# An antibody Fv against methylmalonyl-CoA epimerase

The target, methylmalonyl-CoA epimerase from Chloroflexota: MLIVGYGSVSSSQIKTRTGVWIPAFAGMTDLWQSTTSIGTLYNSKESAMTLSANPPVASDLVHHIGIAVASLDESIEFYRGLFGFKPGQIITREDIGVRGCFVPVGETNLELLEGTGPDSLITRHIEQRGEGLHHVCFEVEEIADKLKTLDELGINLIDKVPRTGLMGGDIGFLHPSAARGVLIELAQHSH

The starting Fv: VH: EVQLVESGGGLVQPGGSLRLSCAASGFTFSDYNMNWVRQAPGKGLEWVGEIVKKPKDYTTHYAESVKGRFTISRDDSKNSLYLQMNSLKTEDTAVYYCARLPYPDFFADPEERRNDPWGQGTTVTVSS VL: DIVMTQTPLSLSVTPGQPASISCKSSQSLLGYPGLSALNWVLQKPGQSPQRLIYEASNRASGVPDRFSGSGSGTDFTLKISRVEAEDVGVYYCMQNGSRYTFGQGTKLEIK

A model of the two together, with the target as the first chain:
């Protein structure tokens, strides 16, 4: 009787199951512990079980939500004034054309992003689409290995190797075409 | 079929003016930024300028070599792009292309990014 | 202004042989979130330009898989694995990260 779990085998603690969804991850080689499944998966049951066994990129934290803004100073005052959030220090990265501020909200952050000039990608994004939600970032471990694995799986990546993010951690982006139109960032922040 | 067709080229003296037109068809013109690119005889391609789509008030951008002399406009109701060229110089002699150049917007429909049309060009000769 | 420098400026290739064209930008084309703002354009004899490659490595619609683009930052390459007679023309790289700048062009001819 095979037991399938995510990540490494942990202690004998009881796990809580959530929802009724079927993950689309690869995994099990021989046998699965039986669980009643939706009949629509009958013709692909081995694929579904294989797909659910080991997610290529595990994460349990949204590190930040990136927001493109025309004026960083005005947006900082908006979030401070309306919600009482406590914006962090402004960080400028001229080499990548962004000026940003992290605003902590519980265990996650808003990342407010302004372009440093008319040719910055954030400025050009706002020119095309206006201000608003730009990307979501998931915290991961071993980001270089994760990006390599995603590349080998044929996932369209913006960054195939990690680079330095606004706050100094290692980051990499998936292209929105690989994520149902969402710009996804992966980040690793060591302590 | 996606098409861009330029017109209005011709012979003009230095200091003169011309207005180029570009008729677009086969796509939703109002959804796209539009560009002018030129090619002098025997030379490479040179970007001339860009006009941004609504709702950003049709912001325009120009190459330094034409700034202050050229004006780009558009009429979305007629699917038309225009280039007003004033104070023409002999170095403005070129074939002028209307083009939908790729914009660095990876949220755009991937199919649209794969098919960025260019017109056939219209010739402007500035000669005394 | 970003300057785009192509090498070689002229190339003569025996049909069926590979070809390689280099494009170097005067500053990095890698922005936040890291888009490689480099494109390749082909102008065949007597024709208007057409796009070959966008975002450094993605083929435009209808472009044969013998064309491939690579590179990031400041150094980019267009490769043709097996040149065919229909590939003759002038190849331009173009950056679209800071408005638009074209390279000088590389004329490809068949020997």
């Amino acid at each position: 009787m095979l037991i399938v779990g995510y990540g490494s085998v942990s202690s004998s603690q009881i796990k809580t199951r959530t929802g009724v969804w079927i993950p689309a991850f690869a995994g099990m080689t021989d046998l699965w512990q039986s669980t009643t499944s939706i009949g629509t998966l009958y013709n692909s049951k081995e694929s579904a079980m294989t797909l659910s066994a080991n997610p290529p990129v595990a994460s349990d934290l949204v590190h930040h939500i990136g927001i493109a803004v025309a004026s960083l100073d005005e947006s900082i005052e908006f979030y401070r004034g309306l919600f009482g959030f406590k914006p962090g220090q402004i960080i400028t990265r001229e080499d990548i054309g962004v000026r940003g501020c992290f605003v902590p909200v519980g265990e996650t952050n808003l990342e407010l992003l302004e372009g440093t000039g008319p040719d910055s990608l954030i400025t050009r994004h706002i020119e095309q689409r206006g201000e608003g939600l730009h990307h979501v970032c998931f915290e991961v471990e071993e980001i270089a290995d994760k990006l390599k694995t995603l590349d080998e799986l044929g996932i369209n990546l913006i960054d195939k190797v990690p680079r330095t993010g606004l706050m100094g951690g290692d980051i990499g982006f998936l292209h929105p075409s690989a994520a149902r139109g969402v710009l996804i960032e992966l980040a690793q922040h060591s302590h | 079929e996606v098409q861009l067709v330029e017109s209005g080229g011709g012979l003009v003296q230095p200091g003169g003016s011309l207005r180029l037109s570009c008729a677009a068809s086969g796509f939703t013109f109002s959804d796209y930024n539009m560009n002018w690119v030129r090619q002098a005889p025997g030379k490479g391609l040179e970007w001339v300028g860009e006009i941004v789509k609504k709702p950003k008030d049709y912001t325009t951008h120009y190459a330094e070599s034409v700034k202050g002399r050229f004006t780009i406009s558009r009429d979305d109701s007629k699917n038309s792009l225009y280039l007003q060229m004033n104070s023409l110089k002999t170095e403005d002699t070129a074939v002028y292309y209307c083009a939908r150049l790729p914009y660095p917007d990876f949220f755009a429909d991937p199919e649209e990014r794969r098919n960025d049309p260019w017109g056939q060009g219209t010739t402007v000769t500035v000669s005394s | 202004d970003i300057v785009m420098t192509q090498t070689p400026l002229s190339l003569s290739v025996t049909p069926g042989q590979p070809a390689s064209i280099s494009c170097k930008s005067s500053q990095s084309l890698l922005g936040y979130p890291g888009l490689s703002a480099l494109n390749w354009v082909l102008q065949k004899p007597g024709q208007s330009p057409q796009r070959l490659i966008y975002e450094a490595s993605n083929r435009a619609s209808g472009v044969p898989d013998r064309f491939s683009g690579s590179g990031s930052g400041t150094d980019f390459t267009l490769k043709i694995s097996r040149v065919e007679a229909e590939d003759v023309g002038v190849y331009y790289c173009m950056q679209n990260g800071s408005r638009y700048t074209f390279g000088q062009g590389t004329k490809l001819e068949i020997k």

Antibody residues are marked HC (heavy chain) or LC (light chain), and unmarked residues belong to the target. Numbering runs sequentially along each chain rather than by an antibody scheme.

The site includes a helix presenting Leu121, Arg124, Glu127, Gln128 and Arg129, which CDR-H2, CDR-H3 and CDR-L3 all meet in the starting design. CDR-L1 reaches a set of strands where nonpolar Val98, Leu113 and Phe173 mingle with Glu111, His134 and Arg163. CDR-H3 also covers a patch formed by Ile158, His175, Pro176 and Leu183.

All structures and binding changes described here are computed, and none has been checked by experiment. Each trial is compared with the template, the best design up to that point.

## Around Arg129 and Phe173

Trial 1 combines HC D105E with LC P33L and is predicted to destabilize the complex. In the template, HC Asp105 of CDR-H3 forms a salt bridge with Arg129. LC Pro33 of CDR-L1 rests against His134, Phe173 and Leu183 while its backbone hydrogen-bonds to Arg163. The variant cannot be placed reliably on the target, so its contacts are unknown. Both replacements extend a side chain and may spoil a close fit, but their effects cannot be separated.

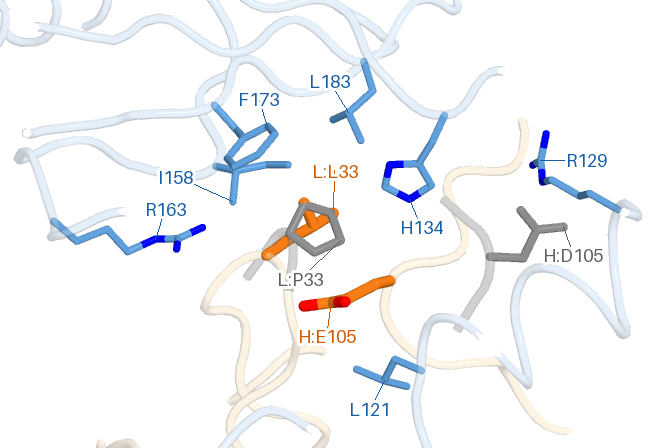
LC P33L and HC D105E, with old side chains in gray, new ones in orange, and target residues including Arg129, His134 and Phe173 in blue. These views use one predicted model apiece and draw its polar contacts as dashes; the description keeps to bonds found in a majority of the models.

## CDR-H2 and CDR-L3 along the helix

In trial 2, HC V52T and HC K56N together are computed to be favorable. Both original CDR-H2 residues lie against Glu127. HC Thr52 makes no lasting target contact, whereas HC Asn56 stays against Glu127 and adds a hydrogen bond to its backbone. A short, neutral amide suits exposed backbone, and this may outweigh the loss of hydrogen bonds from HC Asn33 to Gln128 and from HC His61 to Glu127. Neither replacement is tested alone, and both enter the template.

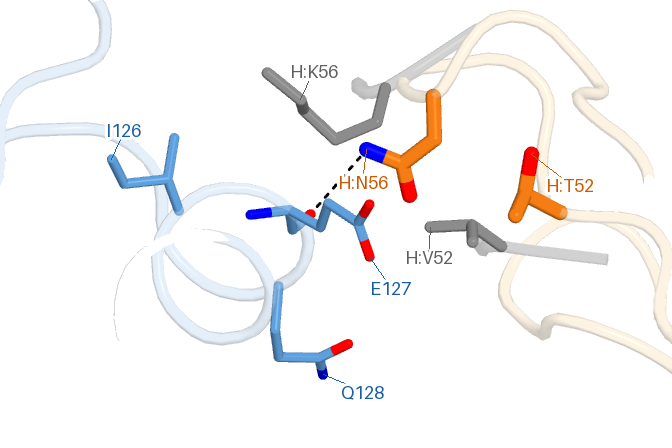
HC V52T and HC K56N beside Ile126, Glu127 and Gln128.

LC G97W, in trial 3, is predicted to destabilize the complex. LC Gly97 of CDR-L3 hydrogen-bonds to Arg124 through its backbone. Tryptophan keeps that bond and adds packing against Leu121, so the contacts alone do not explain the result. The loop may prefer a backbone shape that glycine adopts most easily.

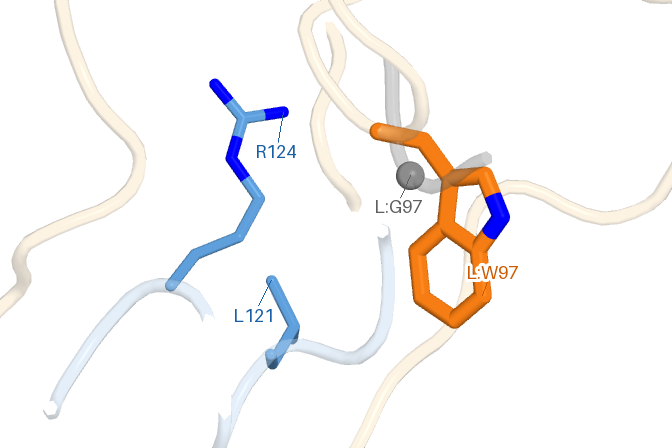
LC G97W with Leu121 and Arg124.

## CDR-L1 against the strands

Trial 4 introduces LC P33G, which is predicted to stabilize the complex. The proline's packing against His134, Phe173 and Leu183 disappears, and the glycine only grazes Ile158, Arg163 and Phe173. The Fv shifts, however: HC Phe106 reaches Ile158, LC Leu30 takes over Ile96 from LC Tyr32, and LC Tyr32 meets Ile122. LC Gly31 loses its backbone hydrogen bond to Arg163. Removing the rigid ring plausibly lets neighboring side chains settle better. The replacement is carried forward.

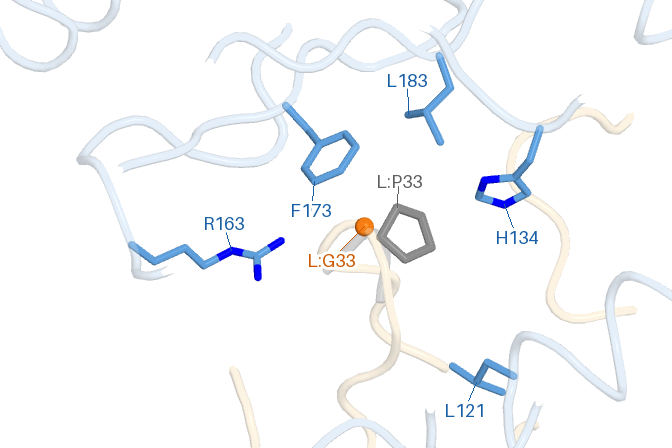
LC P33G among His134, Arg163, Phe173 and Leu183.

At the adjacent position, LC G34E in trial 5 is computed to be strongly unfavorable. LC Gly34 only skims Ile158 and Arg163, and the variant yields no dependable model of the complex. Although glutamate could in principle pair with Arg163, there may be too little room here for a side chain, particularly one that must shed water to fit.

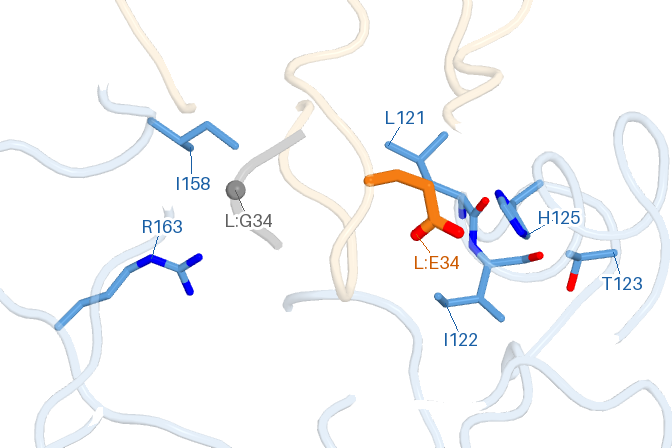
LC G34E laid onto the template's pose, near Leu121, His125, Ile158 and Arg163.

Trial 6 pairs LC Y32F with LC G97K, and the combination is predicted to destabilize the complex. LC Tyr32 sits among Val98, Leu113, Ile122, His134, His135 and Phe173, and hydrogen-bonds to Glu111 and His135. Phenylalanine preserves the packing but, lacking the hydroxyl, loses those bonds. LC Lys97 retains the backbone bond to Arg124 and adds contact with Asp119 and Leu121. Leaving polar groups unpartnered beside a nonpolar ring is a likely cost, although trial 3 suggests that losing the glycine may also contribute.

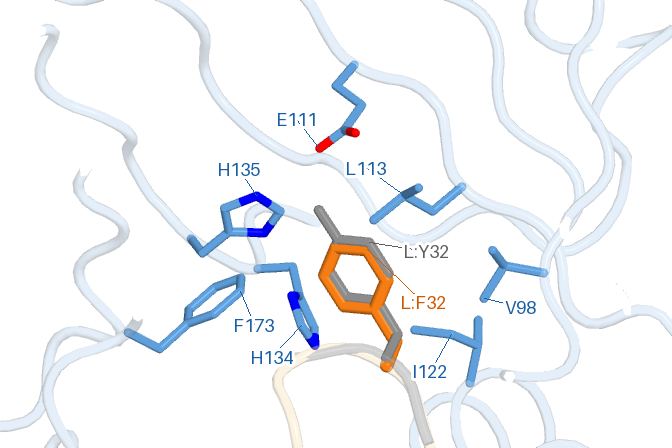
LC Y32F surrounded by Val98, Glu111, Leu113, His135 and Phe173.

## CDR-H3 outside the contact surface

HC D109Q, the single replacement of trial 7, is computed to be favorable. Neither aspartate nor glutamine holds a persistent contact with the target, so direct interactions offer no explanation. Removing a negative charge might alter the conformation of CDR-H3 or its longer-range electrostatics. HC Gln109 joins the template.

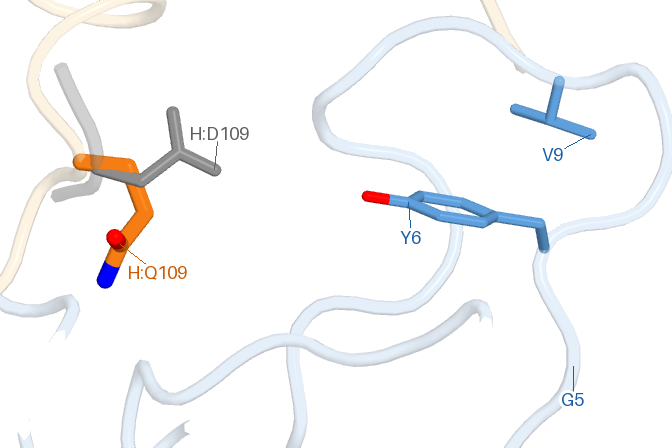
HC D109Q with the target's Gly5, Tyr6 and Val9.

## Light-chain loops around Leu121 and Arg124

In trial 8, LC G31Y with LC N58Q is predicted to destabilize the complex greatly. Locally, both add contact. LC Gly31 only brushes Ile96 and Leu121, whereas tyrosine lies against Leu121. In CDR-L2, the longer LC Gln58 turns a faint contact with Asn156 into a hydrogen bond. Yet the Fv moves, separating LC Leu30 from Ile96, LC Tyr32 from Phe173 and LC Ala37 from Leu121. These nonpolar losses appear to outweigh the gains, which include a salt bridge from LC Arg99 to Asp119.

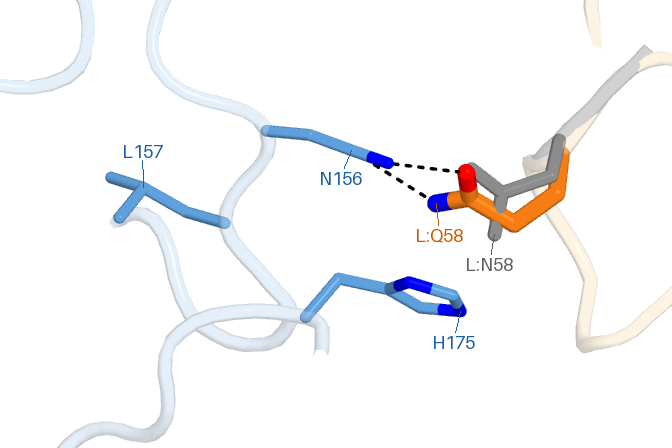
LC N58Q near Asn156, Leu157 and His175, with the template laid onto the new pose.

Trial 9 tests LC N96D, a replacement computed to be highly unfavorable. The backbone hydrogen bond from this CDR-L3 position to Arg124 survives. Elsewhere, HC Tyr103 gains interactions with Arg124, while HC Phe106 leaves His175. These changes do not clearly account for so large a penalty. Because aspartate nearly matches asparagine in shape, the likelier causes are the added charge or the loss of an amide donor that supports the loop.

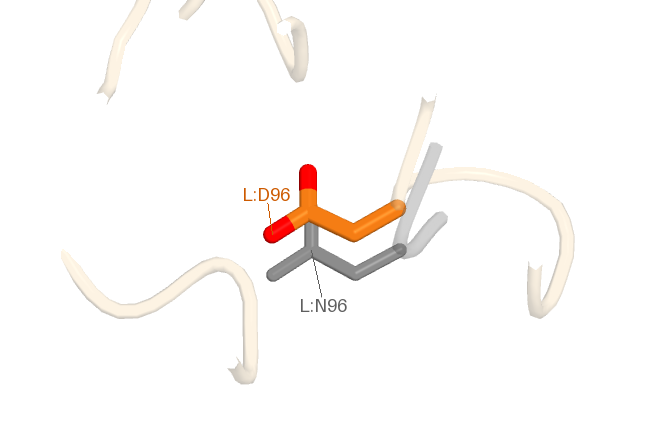
LC N96D, with no target residue close enough to be drawn.

With LC G31L in trial 10, the complex is predicted to be strongly destabilized. Like the tyrosine of trial 8, leucine turns a glancing contact with Leu121 into packing, and again LC Leu30 loses Ile96. HC Pro104 also comes away from Leu121, and HC Phe106 from His175. This replacement isolates the position and suggests that bulk here makes its own contact at the expense of others.

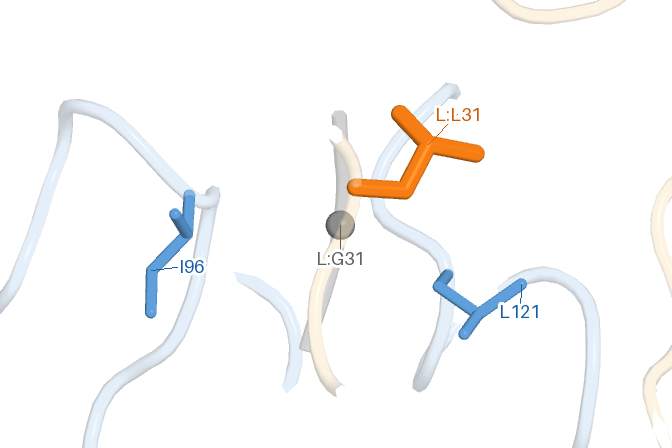
LC G31L beside Ile96 and Leu121.

LC G97N, in trial 11, is computed to be very unfavorable. No trustworthy binding arrangement emerges, so the fate of the backbone bond to Arg124 is unknown. Asparagine is much smaller than the tryptophan and lysine tried here, which points to a need for glycine's backbone freedom more than to a simple limit on size.

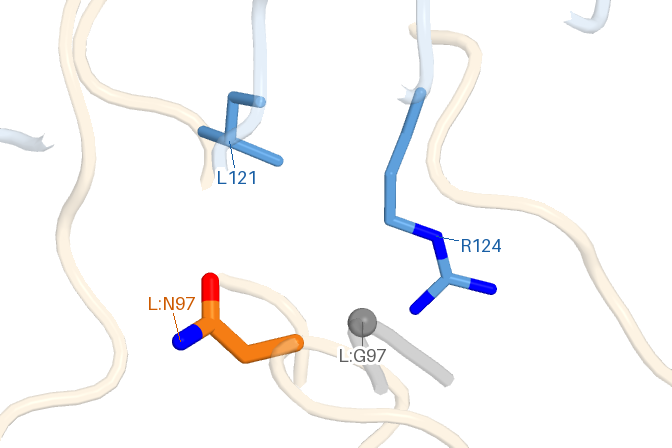
LC G97N near Leu121 and Arg124.

## Polar contacts at Asp119 and Gln128

Trial 12 joins HC K53S to LC S98R and is predicted to destabilize the complex severely. In the template, HC Lys53 of CDR-H2 hydrogen-bonds to both the backbone and side chain of Gln128, and LC Ser98 of CDR-L3 hydrogen-bonds to Asp119. The variant's placement is too uncertain to interpret. Serine may be too short to reach Gln128, and arginine, despite its complementary charge, may be too long for the space beside Asp119. Either could be responsible.

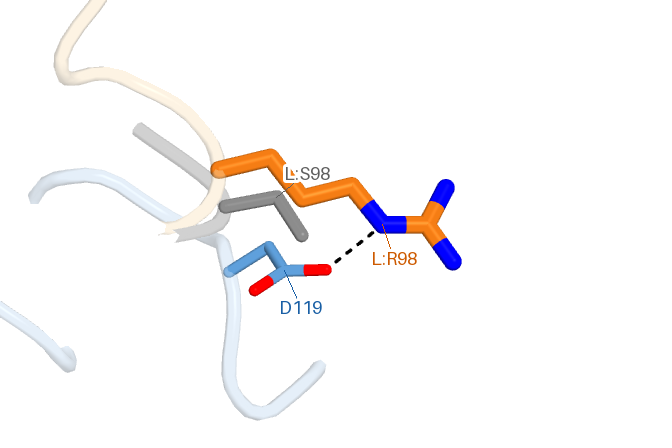
LC S98R beside Asp119.

## The surface around Ile158

In trial 13, HC F106P is computed to be strongly unfavorable. HC Phe106 of CDR-H3 spreads across Ile158, His175, Pro176 and Leu183, whereas proline reaches only Pro176. The light chain is affected too, as LC Leu30 loses Ile96 and LC Tyr32 loses Ile122 and His134. Proline probably both uncovers the largely nonpolar patch and constrains the loop, a cost that new contacts between HC Tyr103 and Arg124 do not repay.

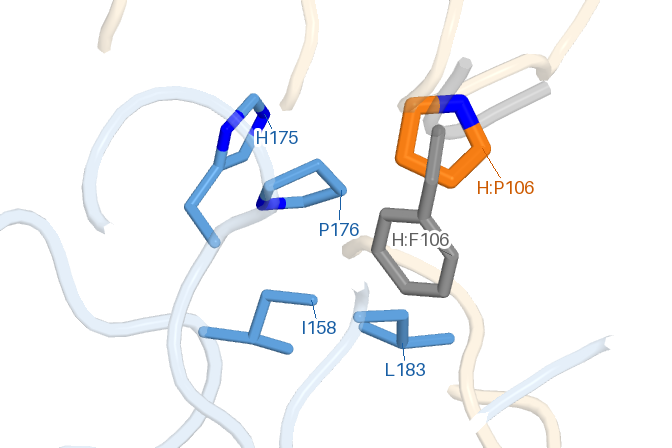
HC F106P against Ile158, His175, Pro176 and Leu183.

LC G34Y and LC A37V, combined in trial 14, are predicted to destabilize the complex substantially. Tyrosine exchanges the glycine's light contact with Ile158 and Arg163 for packing against Leu121, which valine touches as alanine did. Meanwhile, LC Leu30 parts from Ile96, and LC Tyr32 from Ile122 and His134. Crowding around Leu121 may pull CDR-L1 out of position. This agrees with trial 5 in suggesting little room at LC Gly34, though the valine's share is unresolved.

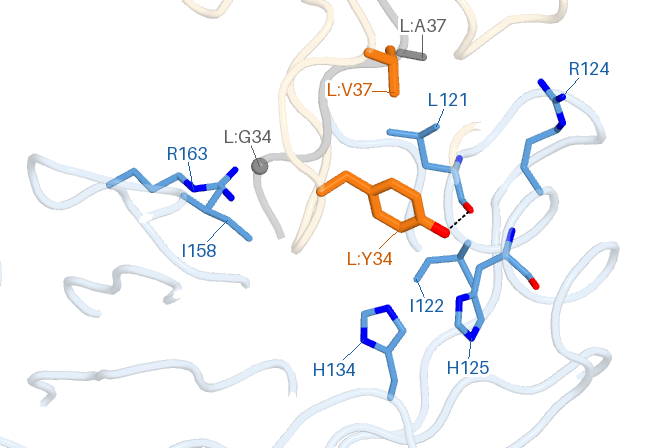
LC G34Y and LC A37V with Leu121, Ile122, Ile158 and Arg163.

## The interface as a whole

The best design is the template left by trial 7, carrying HC V52T, HC K56N, HC D109Q and LC P33G. Its binding is computed to be far more favorable than that of the starting Fv. The interface is modelled with confidence and includes a backbone hydrogen bond from LC Gly33 to Arg163.

Its sequence: VH: EVQLVESGGGLVQPGGSLRLSCAASGFTFSDYNMNWVRQAPGKGLEWVGEITKKPNDYTTHYAESVKGRFTISRDDSKNSLYLQMNSLKTEDTAVYYCARLPYPDFFAQPEERRNDPWGQGTTVTVSS VL: DIVMTQTPLSLSVTPGQPASISCKSSQSLLGYGGLSALNWVLQKPGQSPQRLIYEASNRASGVPDRFSGSGSGTDFTLKISRVEAEDVGVYYCMQNGSRYTFGQGTKLEIK

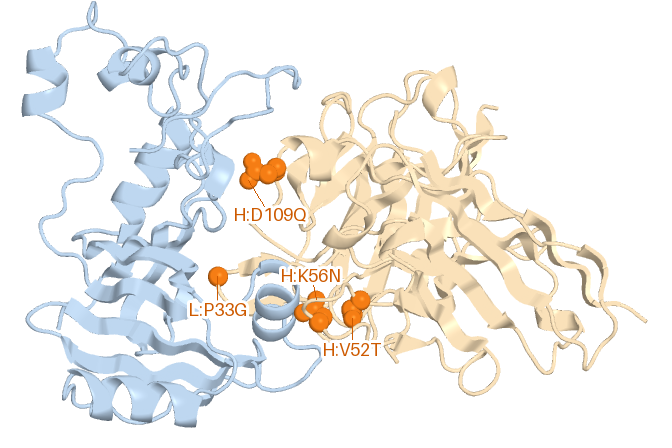
The whole complex, with the target in pale blue, the Fv in pale orange, and side chains that differ from the start as orange spheres.

The predictions favor an interface built on aromatic side chains. HC Phe106 and HC Phe107 cover the surface around Pro176 and Leu183, and LC Tyr32 supplies both a ring for the strands and a hydroxyl for Glu111 and His135. Along the helix, the preferred design offers polar partners: HC Asn56 for the Glu127 backbone, HC Lys53 for Gln128, HC Asp105 for Arg129 and the CDR-L3 backbone for Arg124. The small LC Ser98 meets Asp119 nearby. Evidence for LC Tyr32 and these polar side chains comes from paired replacements, and that for HC Phe107 from contacts alone.

The predictions also favor glycine at LC positions 31, 33, 34 and 97, and neutral amides over aspartate at LC 96 and HC 109. They argue against proline at HC 106 and against extra bulk near Leu121, where added packing repeatedly accompanies a less favorable computed complex.